The target is Toll-like receptor 6 from oysters (Ostreidae), possibly just one domain of it.

Target sequence: MHVSNSDEFRFDAFVSYTEEDYQLACITFYQALTSLGFKISLPDKDFLPGISKSEQLLQCIDQSRKVVIIVTESFLENGWNSYAVQMVVTHAFHNQRERSIIVVIKDDISIARLPRDLKYIWWSIVSIRWPDGNEDLNKFWEEIVAALRTD

Starting minibinder sequence: HRRRRRAAGADARARRRRMLMFFLFMLLAQLRKVLRRAENGGDPEVVRKEYDEVKELLEELVAEIAADQ

Computed backbone of the complex, before any changes:
């Protein structure tokens, strides 16, 4: 008998990203973490016809222990992403789980340019910068893994 | 019906007000941390930069709260 209470969350993390960053999110980030054994949800990858994006977003957030938001210049240019951040932050507020939010920042983006709900809680959430072309990738992945394993 | 829409709108506004108060609490908590760092001998240039960032966000949030009456 191997029923475990550790199955409380279907996913270790849900990853919110903008479609322009598909390669970064669905290939690079997803493959790295799943190769390490993490269960990762990507709503656009798991999309089912007949279910709204809003319902899938809420479902994935609720079923995930952590929420990773990949913020890039492209992410900031799409109003859907502002809505998605609002849903993530609202869910975290109602469950007192602000520390479940992990922001990965690519590009040089100031706090003032972040989506509104995110910038107001900035100092209480985990943020990790994506390394540029010559920086230590191993350190980046170690920080990501540590953030995913912290309750 | 229109009654259900009004009740949904009122509930949404109440949730928004609670979220705005939550954001205010978070920014005030951060401001307190910055001021403690100043009291504890933190680098004045770093402390001033952090203070200015939090203050700017607080002013933005207060304006949003005032507009939401």
């Amino acid at each position: 008998m191997h029923v475990s209470n550790s199955d409380e969350f279907r996913f270790d993390a849900f990853v919110s990203y903008t479609e322009e960053d598909y390669q970064l999110a669905c290939i690079t980030f997803y493959q790295a973490l799943t190769s390490l054994g993490f269960k990762i949800s990507l709503p656009d990858k798991d999309f089912l016809p007949g279910i709204s994006k809003s319902e899938q977003l809420l479902q994935c957030i609720d079923q995930s222990r952590k929420v990773v938001i990949i913020v890039t210049e492209s992410f900031l240019e799409n109003g859907w992403n502002s809505y998605a951040v609002q849903m993530v932050v609202t869910h975290a507020f109602h469950n007192q789980r602000e520390r479940s939010i992990i922001v990965v920042i690519k590009d040089d983006i100031s706090i003032a340019r972040l989506p509104r709900d995110l910038k107001y809680i900035w100092w209480s959430i985990v943020s990790i910068r994506w390394p540029d072309g010559n920086e230590d990738l191993n350190k980046f992945w170690e920080e990501i893994v540590a953030a995913l394993r912290t309750d | 019906h229109r009654r259900r829409r009004r009740a949904a709108g009122a509930d949404a506004r109440a949730r928004r007000r609670r979220m705005l108060m939550f954001f205010l609490f978070m920014l005030l908590a951060q401001l307190r941390k910055v001021l403690r760092r100043a009291e504890n001998g933190g680098d004045p240039e770093v402390v001033r930069k952090e203070y200015d960032e939090v203050k700017e966000l607080l002013e933005e949030l207060v304006a949003e709260i005032a507009a939401d009456q």

All structures here are computed models of the binder with its target, and every binding outcome is a prediction, not a measurement.

## Mutant 1: F23E+E60R

With F23E+E60R, predicted binding drops sharply from that of the starting design, our reference. The mutant has no reliable docking, so we can only reason from the old contacts. F23, on the binder's first helix, rests against target V89, D117, Y120 and I121, while E60, on the second, forms a salt bridge with target K119. One substitution would put a carboxylate into a largely nonpolar patch beside an aspartate, and the other would set arginine against lysine. Either could be costly.

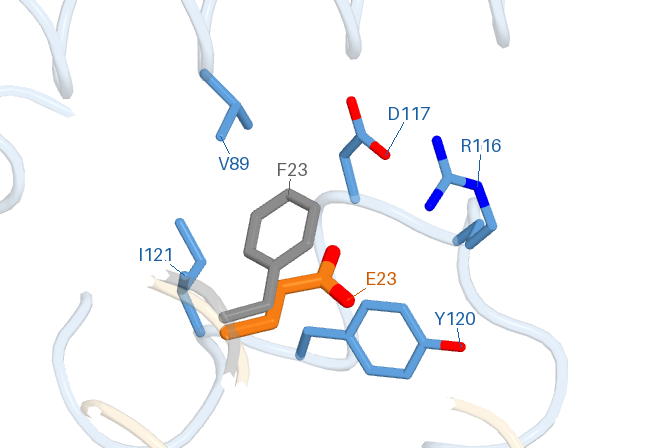
F23E laid onto the reference pose near target V89, D117, Y120 and I121, with the old side chain gray, the new one orange and target residues blue. These views use one predicted model apiece and draw its polar contacts as dashes; the discussion ignores those that don't recur across predictions.

## Mutant 2: Q30L

The prediction for Q30L is much weaker binding. Q30, on the first helix, lies against target W123, and leucine would seem a reasonable partner for an indole ring. Yet the model cannot place this mutant with confidence, and the old contact does not explain why. The starting design remains the reference.

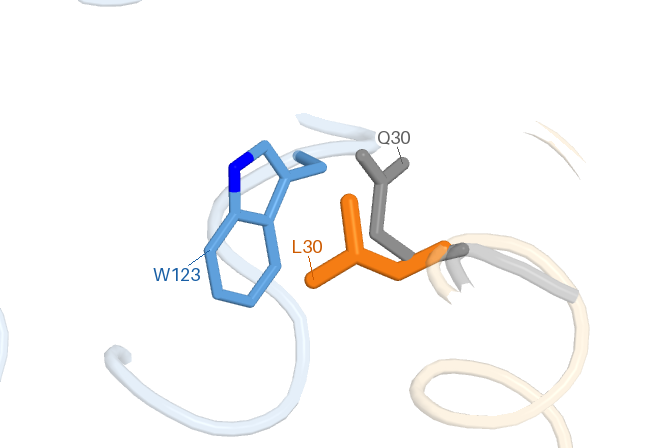
Q30L laid onto the reference pose beside target W123.

## Mutant 3: E53I

For E53I, predicted binding is higher. The glutamate, on the second helix, only grazes target I111 and W123, whereas isoleucine settles against W123. A hydrocarbon side chain probably suits this spot because it can cover the ring without burying a charge. Elsewhere, binder E50 now packs against and hydrogen-bonds to W123, and binder R16 gains a salt bridge with target D117. E53I is carried forward in the new reference.

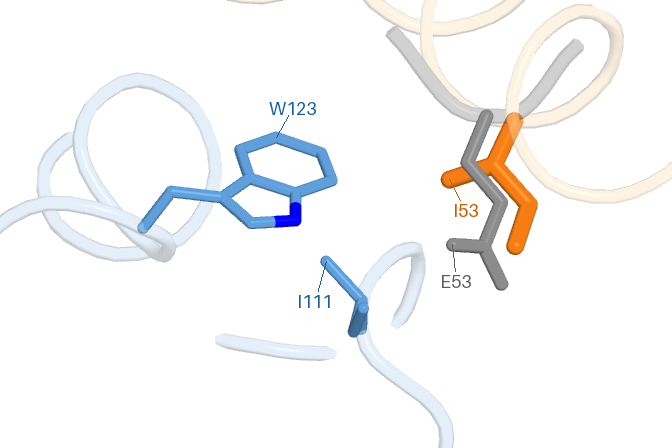
E53I with target I111 and W123.

## Mutant 4: R15S+M19W

R15S+M19W is predicted to be a weaker binder than the reference. On the first helix, R15 just brushes target H94, and serine makes no lasting contact. W19 lies on target V89, T90 and F93, as methionine did, so the extra bulk finds no new partner. Binder I53 picks up target I111, but binder F23 loses V89 and binder E50 loses its packing on W123. The rigid indole may be nudging the binder out of place, although I cannot separate its effect from the serine's. Neither is kept.

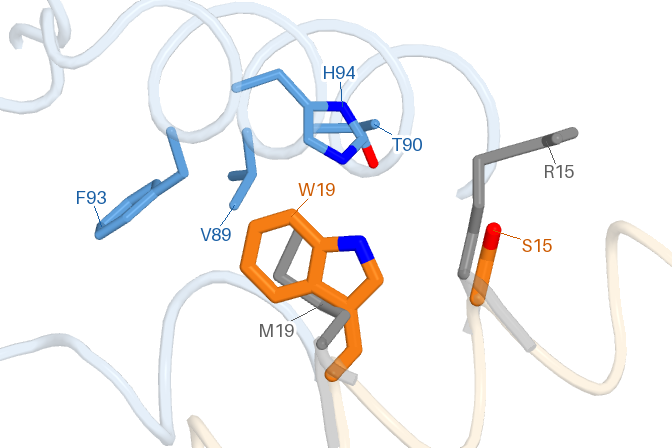
M19W and R15S with target V89, T90, F93 and H94.

## Mutant 5: R15K+E64L

Modelled binding goes down steeply with R15K+E64L, and no dependable pose emerges. Lysine preserves the charge at position 15, which has only a marginal contact with target H94. Binder E64, near the end of the second helix, has more to lose: it lies along target R116, forms a salt bridge with it and hydrogen-bonds to target Y120. Leucine can make neither polar interaction, so it is my main suspect. The reference stands.

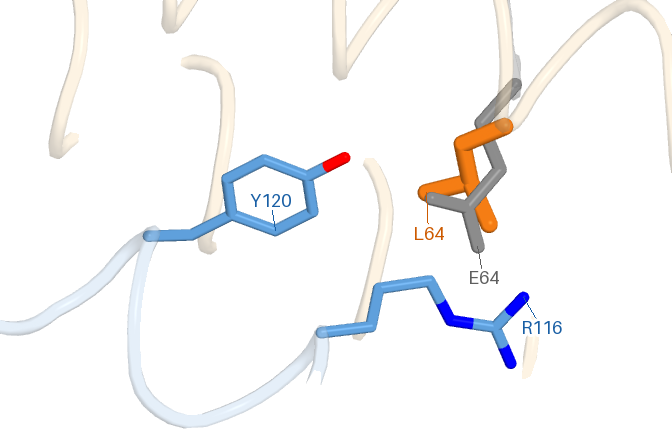
E64L laid onto the reference pose near target R116 and Y120.

## Mutant 6: F22K+F23K

F22K+F23K is predicted to reduce binding greatly. In the reference, binder F22 sits against target F93 and E98, and F23 covers the patch around target V89, Y120 and I121. Lysines might in principle reach the target's E98 and D117, but the model finds no convincing arrangement for the mutant. Most likely, flexible charged chains cannot replace the nonpolar surface of these neighboring rings. Both phenylalanines stay.

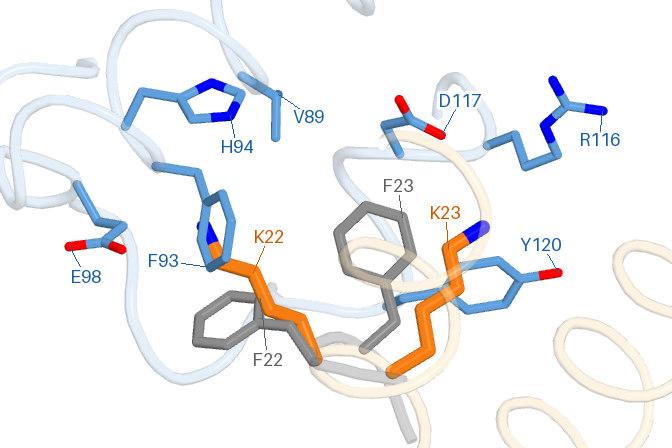
F22K and F23K laid onto the reference pose near target V89, F93, E98, D117 and Y120.

## Mutant 7: G9S+Q30K+L57I

For G9S+Q30K+L57I, predicted binding is much higher. Position 9, early in the first helix, makes no steady target contact as either residue. K30 lies on target W123 as glutamine did, and lysine's long chain and terminal charge can both suit an aromatic face. On the second helix, I57 keeps the leucine's contacts with target K119 and W123 and adds Y120.

The surrounding interface shifts too. Binder L20 reaches Y120, R16 reaches target Q86, and E64 comes near the like charge of target D117. Meanwhile binder M19, F23 and L27 lose their packing on V89, D117 and Y120, respectively. A better fit around the target's Y120 and W123 is plausible, but no single substitution can take the credit. All three enter the new reference.

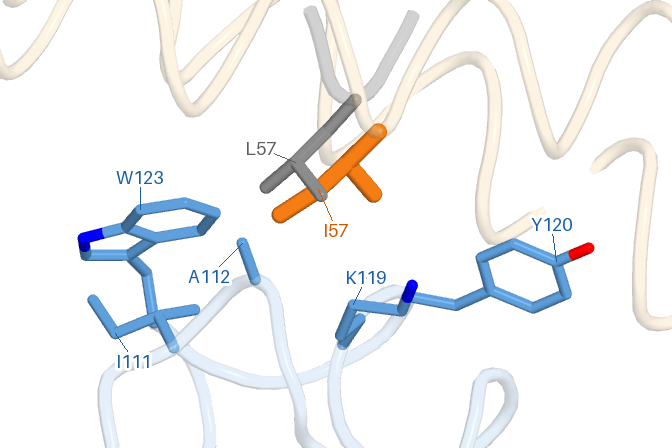
L57I with target I111, A112, K119, Y120 and W123.

## Mutant 8: E60Q

E60Q is predicted to bind far more weakly than the reference. Glutamine has nearly the shape of glutamate and still hydrogen-bonds to target K119, but the salt bridge is gone. Binder R16 also loses its packing on target Q86, and binder E64 its packing on target R116. With only one substitution, this is good evidence that the negative charge at position 60 matters. E60 is retained.

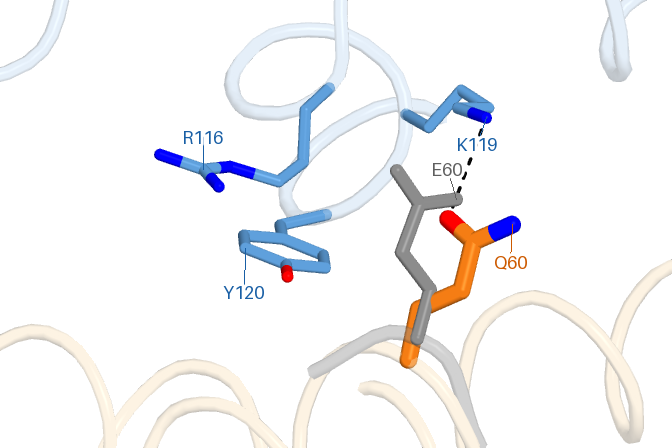
E60Q with target R116, K119 and Y120.

## Mutant 9: E56A+L61I

Predicted binding stays about level with E56A+L61I, both on the second helix. E56 only skims target A112, so alanine gives up little by losing that contact. I61 rests on target Y120 as leucine did, suggesting that either branching pattern serves. Binder E60 gains packing on Y120, while binder R16 comes off target Q86. The reference is unchanged.

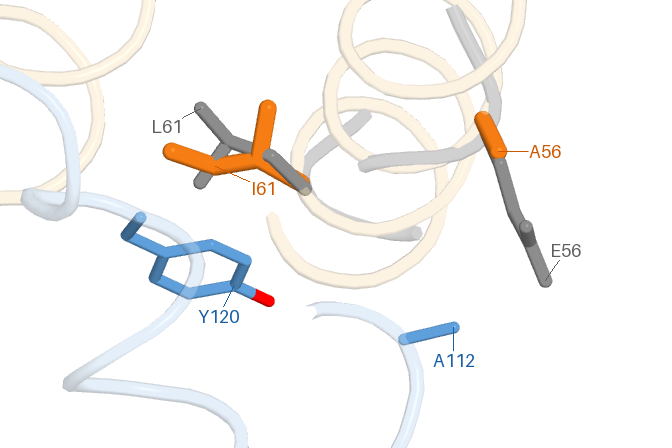
L61I and E56A with target A112 and Y120.

## Mutant 10: R15A+L61I

R15A+L61I makes little difference to predicted binding. In the current reference, binder R15 lies against target H94, which alanine can hardly reach, so that contact appears dispensable. I61 again sits on target Y120, and binder E60 again gains packing there. Neither substitution is carried forward.

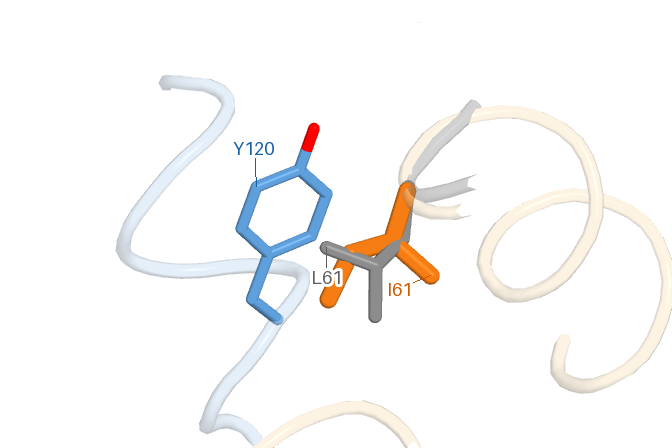
L61I beside target Y120.

## Mutant 11: R15S+V54W+E60F

For R15S+V54W+E60F, predicted binding is far lower, and the docking is too uncertain to read. Serine would give up the apparently minor contact with target H94. On the second helix, V54 already touches target W123, so a tryptophan could crowd it. Phenylalanine at 60 cannot form the salt bridge with target K119, and given E60Q, that alone might explain the loss. The mutant is set aside and says little about position 54 itself.

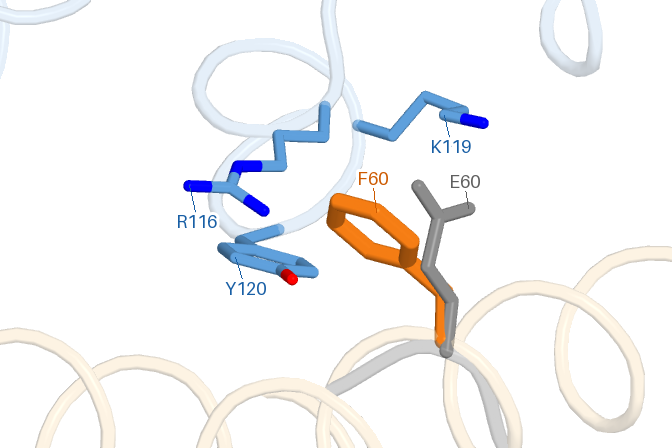
E60F laid onto the reference pose near target R116, K119 and Y120.

## Mutant 12: R15N+K30V

R15N+K30V is predicted to bind about as well as the reference, which stays in place. Asparagine lets go of target H94, while valine takes over the lysine's packing on target W123. A positive charge at binder position 30 therefore seems unnecessary. Nor can the Q30L result reflect a general dislike of nonpolar residues here. Side-chain shape or the different background may matter, but the contacts do not settle it.

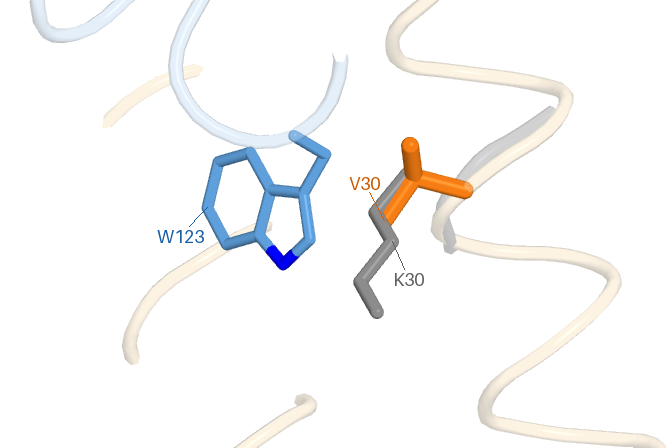
K30V beside target W123.

## Mutant 13: L61F+E64I

Modelled binding falls heavily with L61F+E64I, leaving no trustworthy pose. Phenylalanine would need more room than binder L61 takes against target Y120. Isoleucine at 64 would forfeit the salt bridge to target R116 and the hydrogen bond to Y120. The resemblance to the mutant carrying E64L points toward position 64, though the larger ring could contribute. Neither substitution is kept.

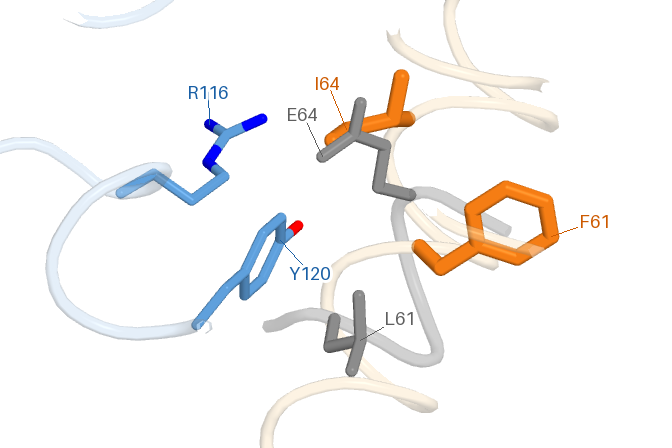
E64I and L61F with target R116 and Y120.

## Mutant 14: L27N+I53L

L27N+I53L is predicted to enhance binding. On the first helix, L27 simply rests on target W123, whereas asparagine hydrogen-bonds to W123 and to the backbone of target Y120. On the second, L53 keeps the isoleucine's contacts with target I111 and W123 and extends to W122. Binder E50 regains packing on W123, and binder R16 leaves target Q86.

A small amide can earn its place beside aromatic residues when it finds polar partners, and leucine may fill the nonpolar site more fully. Either or both could account for the gain, and the pair goes into the new reference.

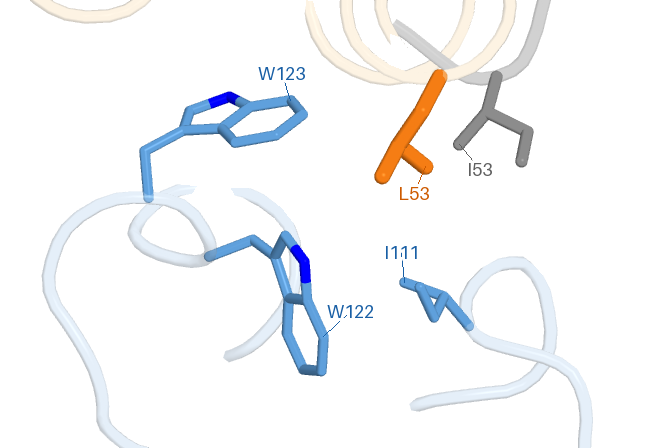
I53L with target I111, W122 and W123.

## Mutant 15: E56L+E64D

For E56L+E64D, predicted binding is essentially steady. Leucine at 56, like glutamate, makes only glancing contact with target A112 and K119. The shorter D64 packs against target Y120 instead of R116, but preserves the salt bridge with R116 and the hydrogen bond to Y120. Binder E60 adds a backbone hydrogen bond with Y120, and binder V54 loses target W123. At position 64 the carboxylate seems to matter more than the chain length. The reference stays as it is.

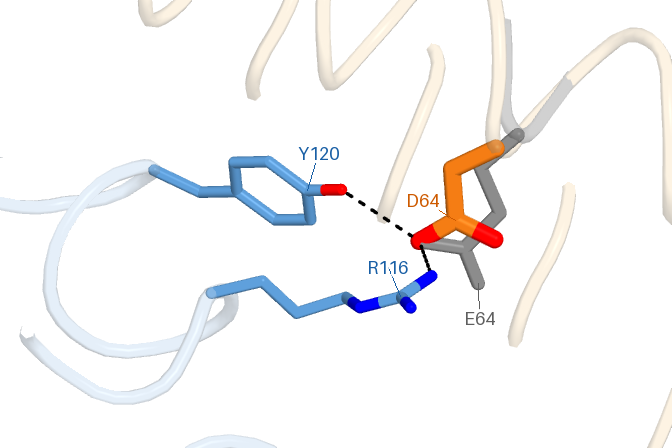
E64D with target R116 and Y120.

## Mutant 16: E64I

E64I is predicted to be a much weaker binder than the reference. Isoleucine packs against target Y120 but loses the hydrogen bond to it and all contact with target R116. Binder E60 gains a hydrogen bond to Y120, while binder L20, F23 and E50 lose packing on target Y120, F93 and W123, respectively. This substitution isolates position 64, and it suggests that the acid's polar bonds are worth far more than relief from the nearby charge of target D117. E64 is retained.

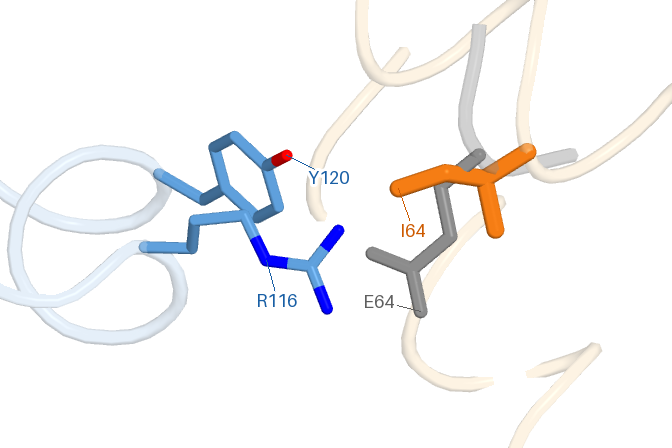
E64I with target R116 and Y120.

## What the target favors

The best design overall is mutant 14, which differs from the start by G9S+L27N+Q30K+E53L+L57I. It is predicted to bind far better than the starting design, and its interface is modelled with confidence.

Final sequence: HRRRRRAASADARARRRRMLMFFLFMNLAKLRKVLRRAENGGDPEVVRKEYDLVKEILEELVAEIAADQ

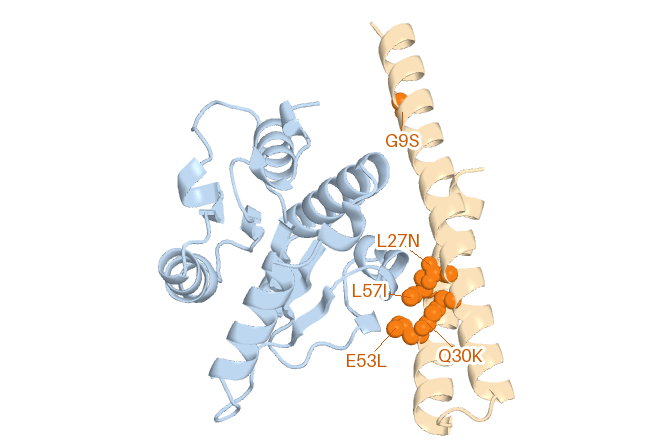
The whole final complex, with the target pale blue, the binder pale orange and the side chains that differ from the start as orange spheres.

The predictions favor a nonpolar core with well-placed polar anchors. On the binder's first helix, M19, F22 and F23 cover target F93, with F23 also reaching V89, Y120 and I121. Binder L20, I57 and L61 gather around target Y120, while K30, E50, L53, V54 and I57 surround target W123. Medium-sized aliphatic residues suit positions 53, 57 and 61, and the best design adds an asparagine at 27 to hydrogen-bond with W123 and the Y120 backbone.

The clearest predicted needs are acids on the second helix: glutamate at binder position 60 for target K119, and glutamate or aspartate at 64 for target R116 and Y120. Binder positions 15 and 56 look permissive, and 30 accepts lysine or valine, although leucine fares badly in the starting background.

Above all, the predictions argue against removing either acid. They also discourage charges at 22 and 23 and bulky aromatics at 19, 54 and 61, though those warnings are less certain because each comes from combined substitutions.